# Variants of a minibinder against LolD

The target is the bacterial lipoprotein-releasing system ATP-binding protein LolD.

Target sequence: MWERRGGHVDVTEPGRAPSSAGAADFLARFDGDLEAAIAALRAAAGTGTPATTAPIPTPRRPARPRSGRALIDVTDLRKTYTVGRQKIQALDGVSLTIDEGEFVALVGASGSGKSTLLQLIGGLDKPSAGRIVVDGADIGRMRDAKLSTFRNSTIGFVFQFFYLQPFLQLVTNTEVPGMFAGTKRGPRREHALSLIDEVGLTERAKHRPREMSGGQMQRAAIARALLNRPKLLLADEPTGNLDSVTGATIMDLFEQIRDESGTTVVMVTHDEEMAARADRTIRLRDGLIVPQEVPA

Starting binder sequence: MNKFLIEIIKMLVELAKDPKTVKKYGHHLYDIFMYLMIVEGNGNDPKMPEARENQKKLFLKAIKEAEKGDEKMKKLAEVMKKYLESKQ

The predicted pose of the binder on its target:
Amino acid sequence: MWERRGGHVDVTEPGRAPSSAGAADFLARFDGDLEAAIAALRAAAGTGTPATTAPIPTPRRPARPRSGRALIDVTDLRKTYTVGRQKIQALDGVSLTIDEGEFVALVGASGSGKSTLLQLIGGLDKPSAGRIVVDGADIGRMRDAKLSTFRNSTIGFVFQFFYLQPFLQLVTNTEVPGMFAGTKRGPRREHALSLIDEVGLTERAKHRPREMSGGQMQRAAIARALLNRPKLLLADEPTGNLDSVTGATIMDLFEQIRDESGTTVVMVTHDEEMAARADRTIRLRDGLIVPQEVPA
Amino acid sequence: MNKFLIEIIKMLVELAKDPKTVKKYGHHLYDIFMYLMIVEGNGNDPKMPEARENQKKLFLKAIKEAEKGDEKMKKLAEVMKKYLESKQ
């Protein structure tokens, strides 16, 4: 039942053998994943403590196994807009992959192309050139009707503003994507109530948006985005209308969704503190992926 | 909240109660809901106004698809046009 992380490999020999009882218990906290256990020990050592004296990491909550498979595969992706006589390259050749179960932040200033990239990954627009594969499907080449069905079933969207309908109760707001998908009322409502509980809003199920805080409304929008059981959750500046404390709780929720559901989360933000909560950061500037800046 | 926005969402929800309408138009109703949120929201980069024009084009495409539908979809398209005009 222990949380497991793949991907980081450092197999240098330990300095000494642990006791068999302590070693078995420690390894069980990582579901037998030796490489994850080693990575946790090395992360503790990064605090300036030698690895042999590092505190034993606190066990994490159980998480779904990650497949290691790329969910998003983008190759030389370009997007050009025409404004009057000028062409503007919002994306100028972007290549990236994002694995199933990752939480990735796309970071950049206004004008960097980060929201354009998220919209293309979400199938809300088509690229001008290049290729974009999501869940094994080349969405840039899909016909409009097929792409629409794909979006509705595979991708959940969260925006900076919550867009909950003021005349609908929370549970009904959460159900809306399922209504368009044709999900039967009973199962749809039961699933909406379950998601409302997962985002910590059980007592608000029959409330309307004006009776809710901004943080509660964003949690509700996240629940709505999950209703059709998407493999991918795309969030565009999801904390941009929230104070820093409330925004941090939204990040906690994204981490929980990744860990418990195995849902891939991609967040666009300009906020470096929020971006640091993701598994990794991809920085954009002027429509291109750029390396992280090195402090002087 | 924009009164045409409220009217569109009410129409989408009412249309989604009819299984025949959902079978035929459900994916289109979802697209209208999503594009509506984009036009209202910050899916725009404020320093990239060309993205706003592109989003308006995507919404106009959704209007044209609704105009090809039955009478309920054509009425929805009419309110969508009024909504877009109200955003100018």

All structures and binding outcomes here are computational predictions, and none has been measured.

## Helix 3, helix 2 and the loop between them

Design 1 applies A51I to the starting binder, which serves as the template, meaning the best design so far. A51, in helix 3, rests against target Y81. Predicted binding is essentially unchanged, and the edit is not kept. I51 meets target Q119 instead, while the preceding binder loop loses contacts with target S110 and A90. The larger side chain appears to trade one set of contacts for another.

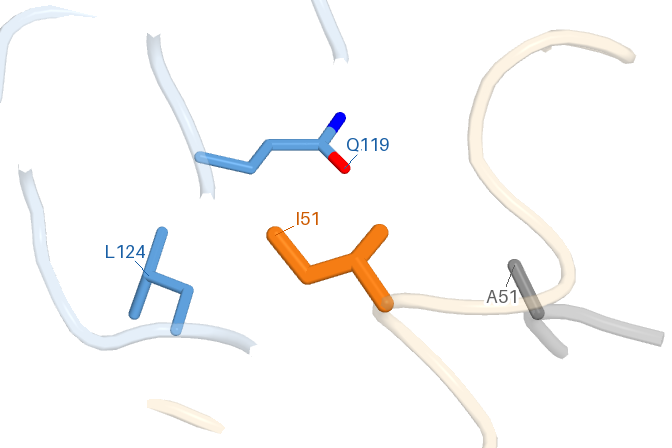
A51I near target Q119 and L124, with the old binder laid onto the new pose, the old side chain gray, the new one orange and target residues blue. These views use one predicted model apiece and draw its polar contacts as dashes; a bond that most other predictions lack is treated as absent in the text.

Design 2 combines D31L in helix 2 with E50D in helix 3. D31 forms a hydrogen bond to target S148 and a salt bridge with R151, and E50 lies against target Y81, V83 and I88. The pair is computed to be unfavorable and is dropped. L31 only grazes its former partners, and the shorter D50 scarcely reaches target Y81. Leucine can form neither of the aspartate's polar interactions, a plausible cause, although the two edits are not separated.

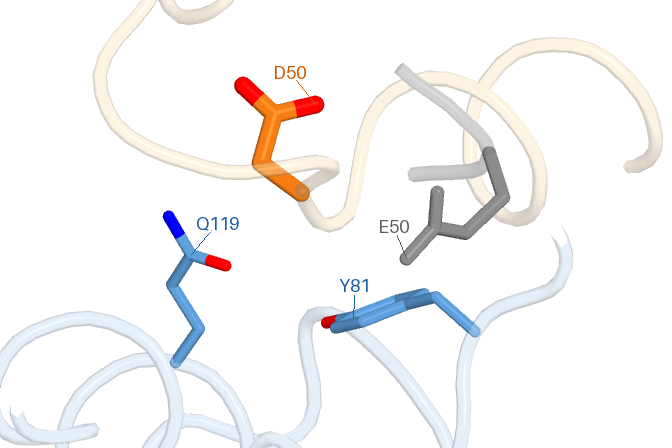
E50D near target Y81 and Q119, with the old binder overlaid on the new pose.

Design 3 carries D45S and N54V. Loop residue D45 hydrogen-bonds to target S110 and the G111 backbone, while N54, in helix 3, touches target Y81 and hydrogen-bonds to D125. The predicted effect is neutral, so the template stands. S45 has no stable partner, and V54 only brushes target L124 and D125. The binder shifts, and its Q55 gains a hydrogen bond to the target L124 backbone, which may help offset the losses.

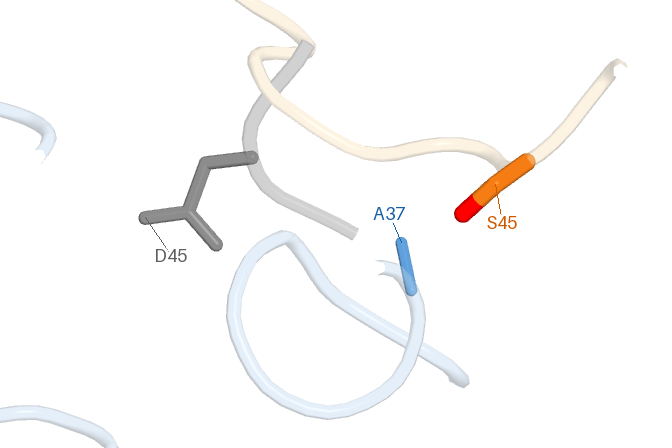
D45S with target A37, the old binder superimposed on the new pose.

Design 4 pairs N42Y with E50G. N42, at the end of helix 2, hydrogen-bonds to target Q160 and contacts F161, and E50 lies on the patch around target Y81. Binding is predicted to stay about level, and the template is retained. Y42 reaches target F159 and hydrogen-bonds to D236, but G50 gives up most of its packing and binder D45 loses some contacts. Gains and losses may cancel.

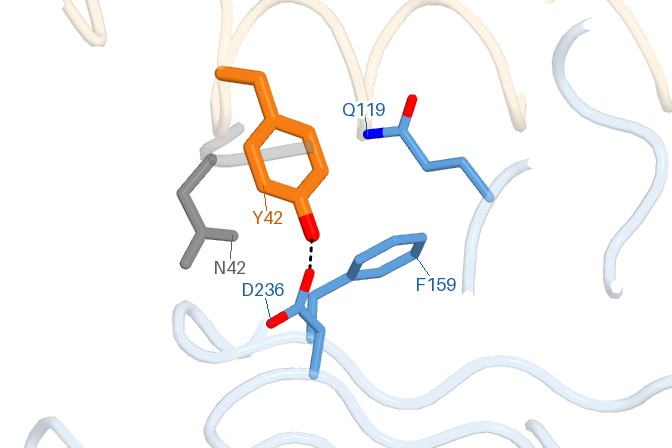
N42Y among target Q119, F159 and D236, with the old binder laid onto the new pose.

Design 5 introduces G41S and E50V. G41, in helix 2, makes only marginal contact with target Y163, whereas E50 meets target Y81, V83 and I88. The pair is computed to be neutral and is not adopted. S41 skims target F159 and F161, and V50 keeps the glutamate's packing partners, suggesting that this patch does not require a negative charge.

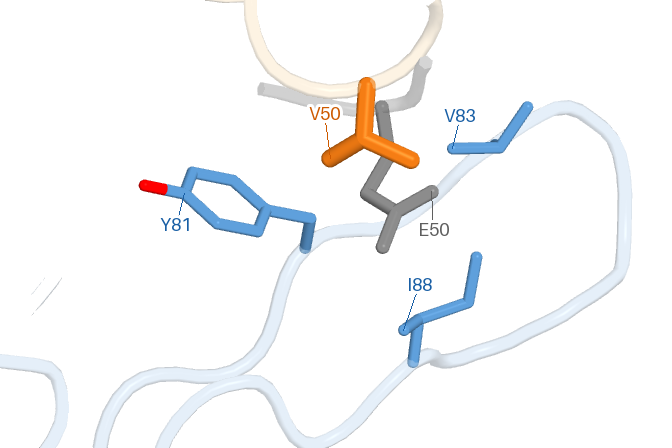
E50V beside target Y81, V83 and I88.

## The surfaces around target F180, D125 and S148

Design 6 makes the edits G26L and N54W. G26, in helix 2, lies just within reach of target F180, and N54 contacts target Y81 and D125. This design is predicted to bind worse and is set aside. L26 presses against target F180 and A181, and W54 spreads over target L124, D125, K126 and D144. The binder moves, however, and its H27 leaves target S148. The added bulk may disturb the overall fit, but this design alone cannot assign the cost to either edit.

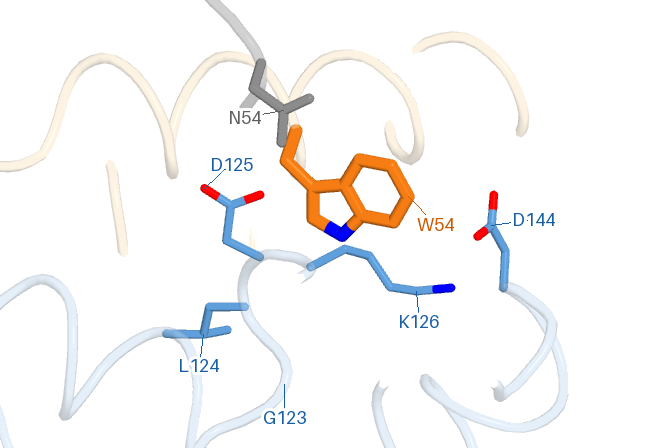
N54W with target L124, D125, K126 and D144, the old binder overlaid on the new pose.

Design 7 joins A16F to N54R. A16, in helix 1, sits against target M179 and F180, and N54 hydrogen-bonds to target D125. The predicted effect is strongly negative, and neither edit is kept. F16 has the same partners as alanine, while R54 forms a salt bridge with target D144 but comes close to the positive K126. In the shifted pose, binder H27 loses target S148 and binder M34 loses target F159. Charge repulsion, crowding at position 16, or both could be responsible.

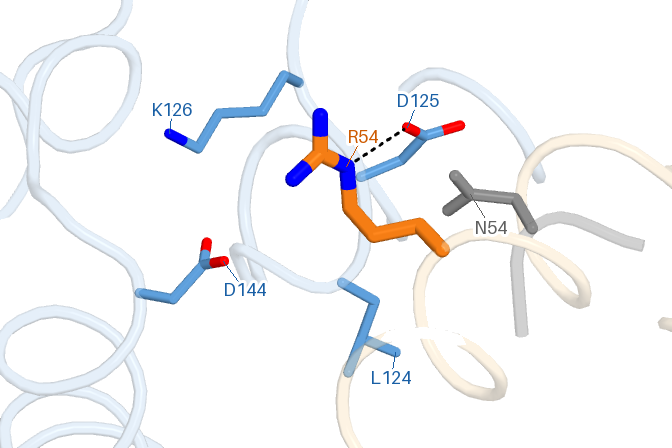
N54R near target L124, D125, K126 and D144, with the old binder superimposed on the new pose.

Design 8 contains M1V and D31E. The N-terminal M1 touches target P166, and D31 engages target S148 and R151. Predicted binding hardly moves, leaving the template in place. V1 makes no lasting contact, but E31 preserves both the hydrogen bond and the salt bridge despite a change in pose. Alongside design 2, this suggests that a carboxylate matters more at position 31 than side-chain length does.

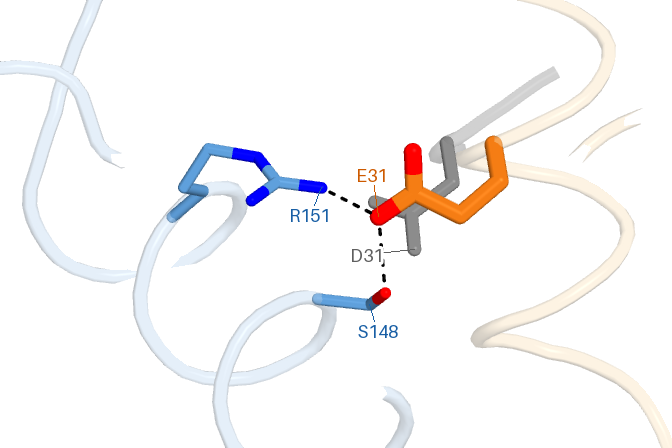
D31E beside target S148 and R151.

Design 9 tests G26L alone, replacing the glycine at the edge of target F180. The edit is predicted to diminish binding and is discarded. L26 again contacts target F180 and A181, and binder H27 loses its backbone hydrogen bond to target S148. That bond also disappears in the neutral designs 3 and 8, so the contacts do not fully explain the result. Leucine may simply be too bulky here, and it could account for the decline in design 6.

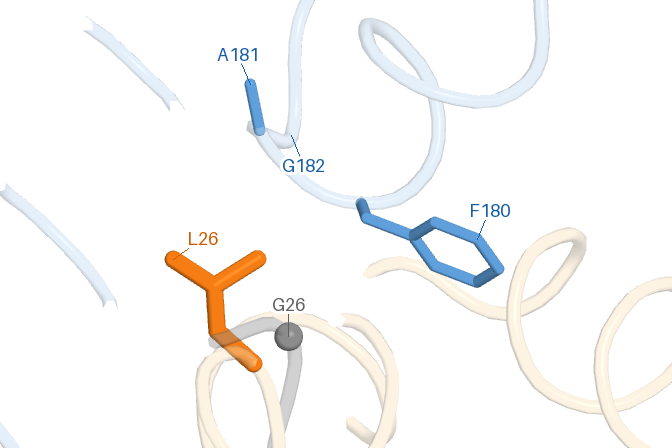
G26L next to target F180, A181 and G182.

Design 10 makes the single edit L29F in helix 2, where L29 leans on target F180. It is predicted to bind better and becomes the template. F29 keeps the same partner, and contact between the two aromatic rings may suit this hydrophobic surface. The binder also repositions: its M48 reaches target Q119, its N54 and Q55 hydrogen-bond to the target L124 backbone, and its D45 releases target S110. Some of the gain may therefore arise far from the edit.

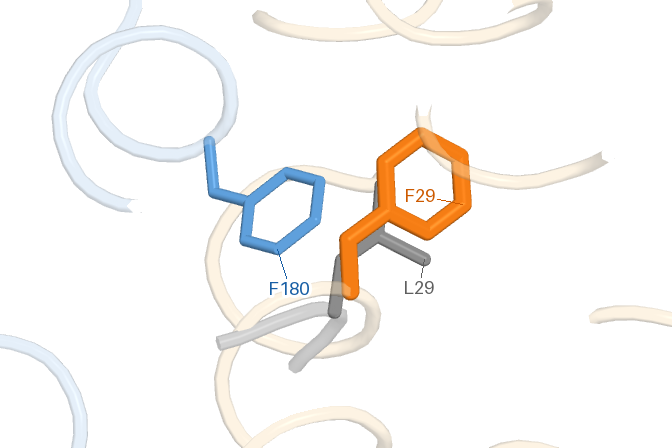
L29F against target F180.

## The surfaces around target F159, Y163 and D144

Design 11 adds E40D and K57L to the template carrying F29. E40, in helix 2, touches target Y163, and K57, in helix 3, has no consistent partner. The computed effect is negligible, and the edits are not carried forward. Neither new residue holds a target contact, and binder M37 leaves target F159 as the pose changes. The packing of E40 appears dispensable.

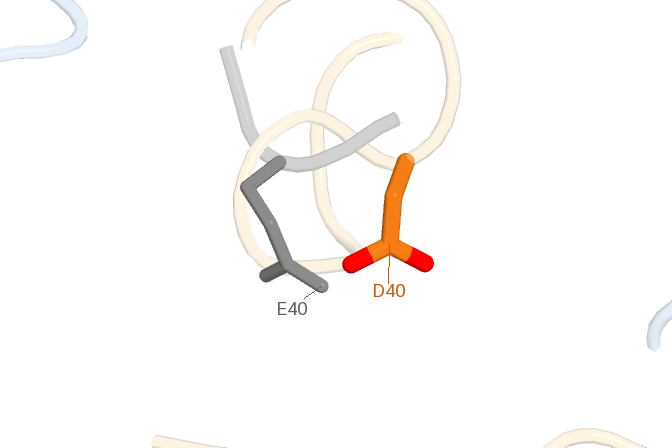
E40D, with the old binder laid onto the new pose and no target residue close enough to draw.

Design 12 applies N42Y and E50G, the pair from design 4. In the current template, N42 only grazes target F159 and F161, and E50 rests on target Y81 alone. The pair is computed to be favorable, and both edits enter the template. Y42 lies against both phenylalanines and hydrogen-bonds to target D236. G50 makes little contact, while binder A51 gains target L124. The contrast with design 4 may reflect the pose adopted after L29F, in which the old residues have less to lose. Neither edit can be credited separately.

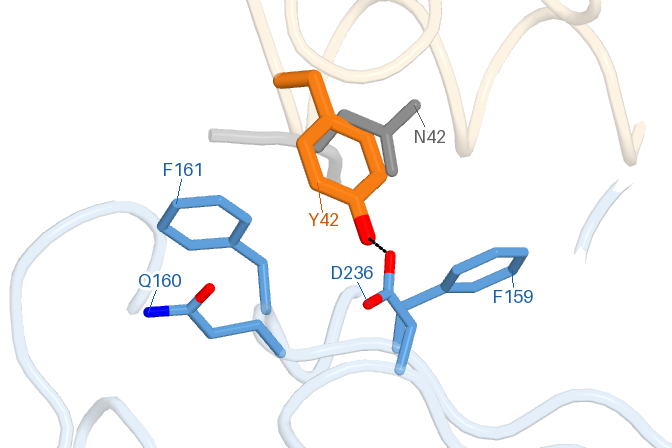
N42Y among target F159, Q160, F161 and D236, with the old binder overlaid on the new pose.

## The surface from target F167 to F180

Design 13 places I6W in helix 1, where I6 contacts target F167. It is predicted to bind about as well as the template, which is retained. W6 covers both target P166 and F167, but binder M1 loses its hold on P166. The tryptophan seems to take over an existing contact with little net gain.

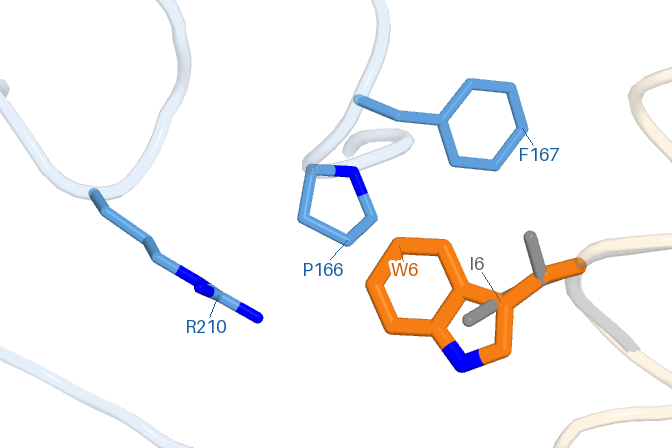
I6W near target P166, F167 and R210.

Design 14 combines F33E in helix 2 with L58F in helix 3. F33 sits against target V176, F180 and R224, and L58 touches target D144. Together the edits are predicted to boost binding, and this design becomes the template. E33 forms a salt bridge with target R224 and a hydrogen bond to Q165 while lying against Y163 and F180. The backbone of binder M34 also gains a hydrogen bond to target Y163, and F58 stays on target D144. Glutamate plausibly satisfies polar groups that phenylalanine could not, although a contribution from L58F cannot be excluded.

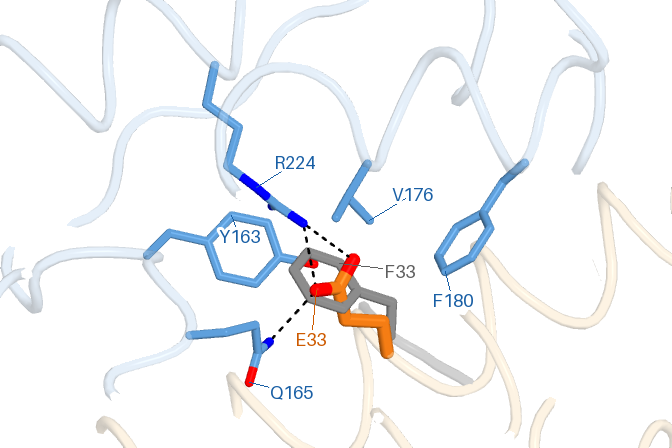
F33E surrounded by target Y163, Q165, V176, F180 and R224.

Design 15 introduces L12M in helix 1, where L12 meets target F180. The predicted effect is neutral, and the edit is not kept. M12 retains that contact, while binder M48 loses target F159. Either hydrophobic side chain appears adequate at position 12.

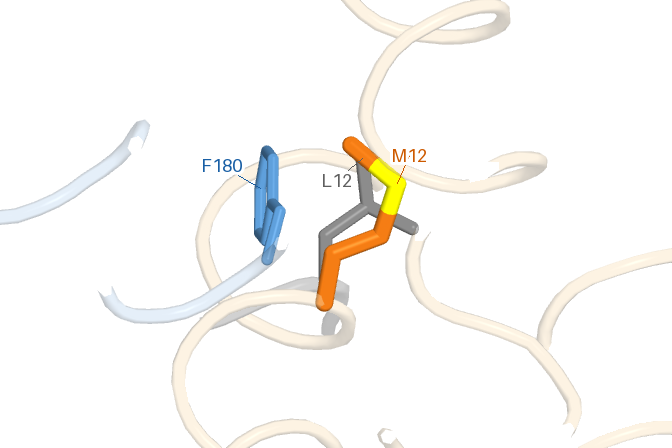
L12M beside target F180.

## The interface as a whole

Design 14 is the best overall, carrying L29F, F33E, N42Y, E50G and L58F. It is predicted to bind far better than the starting binder, and its interface is modelled with confidence.

Final binder sequence: MNKFLIEIIKMLVELAKDPKTVKKYGHHFYDIEMYLMIVEGYGNDPKMPGARENQKKFFLKAIKEAEKGDEKMKKLAEVMKKYLESKQ

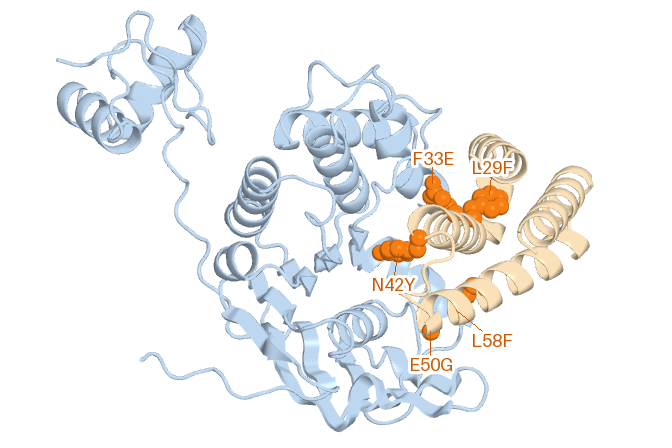
The final complex, with the target pale blue, the binder pale orange and side chains that differ from the start shown as orange spheres.

The predictions favor hydrophobic cover of target F167 by binder I6 and I9, and of the target M179 and F180 patch by binder L12, V13, A16, V22 and F29. Phenylalanine at position 29 is the only gain isolated as a single edit. Binder M34, M37 and Y42 cover the aromatic stretch from target F157 to Y163, with Y42 and G50 favored as a pair once F29 is present.

Among polar contacts, the predictions favor a carboxylate at binder position 31 for target S148 and R151, and glutamate at 33, tested only with F58, for target R224 and Q165. In helix 3, the amides of N54 and Q55 meet the target L124 backbone, and binder K57 and K61 pair with target D144. The predictions argue against leucine at position 26, against D31L with E50D, and most strongly against A16F with N54R.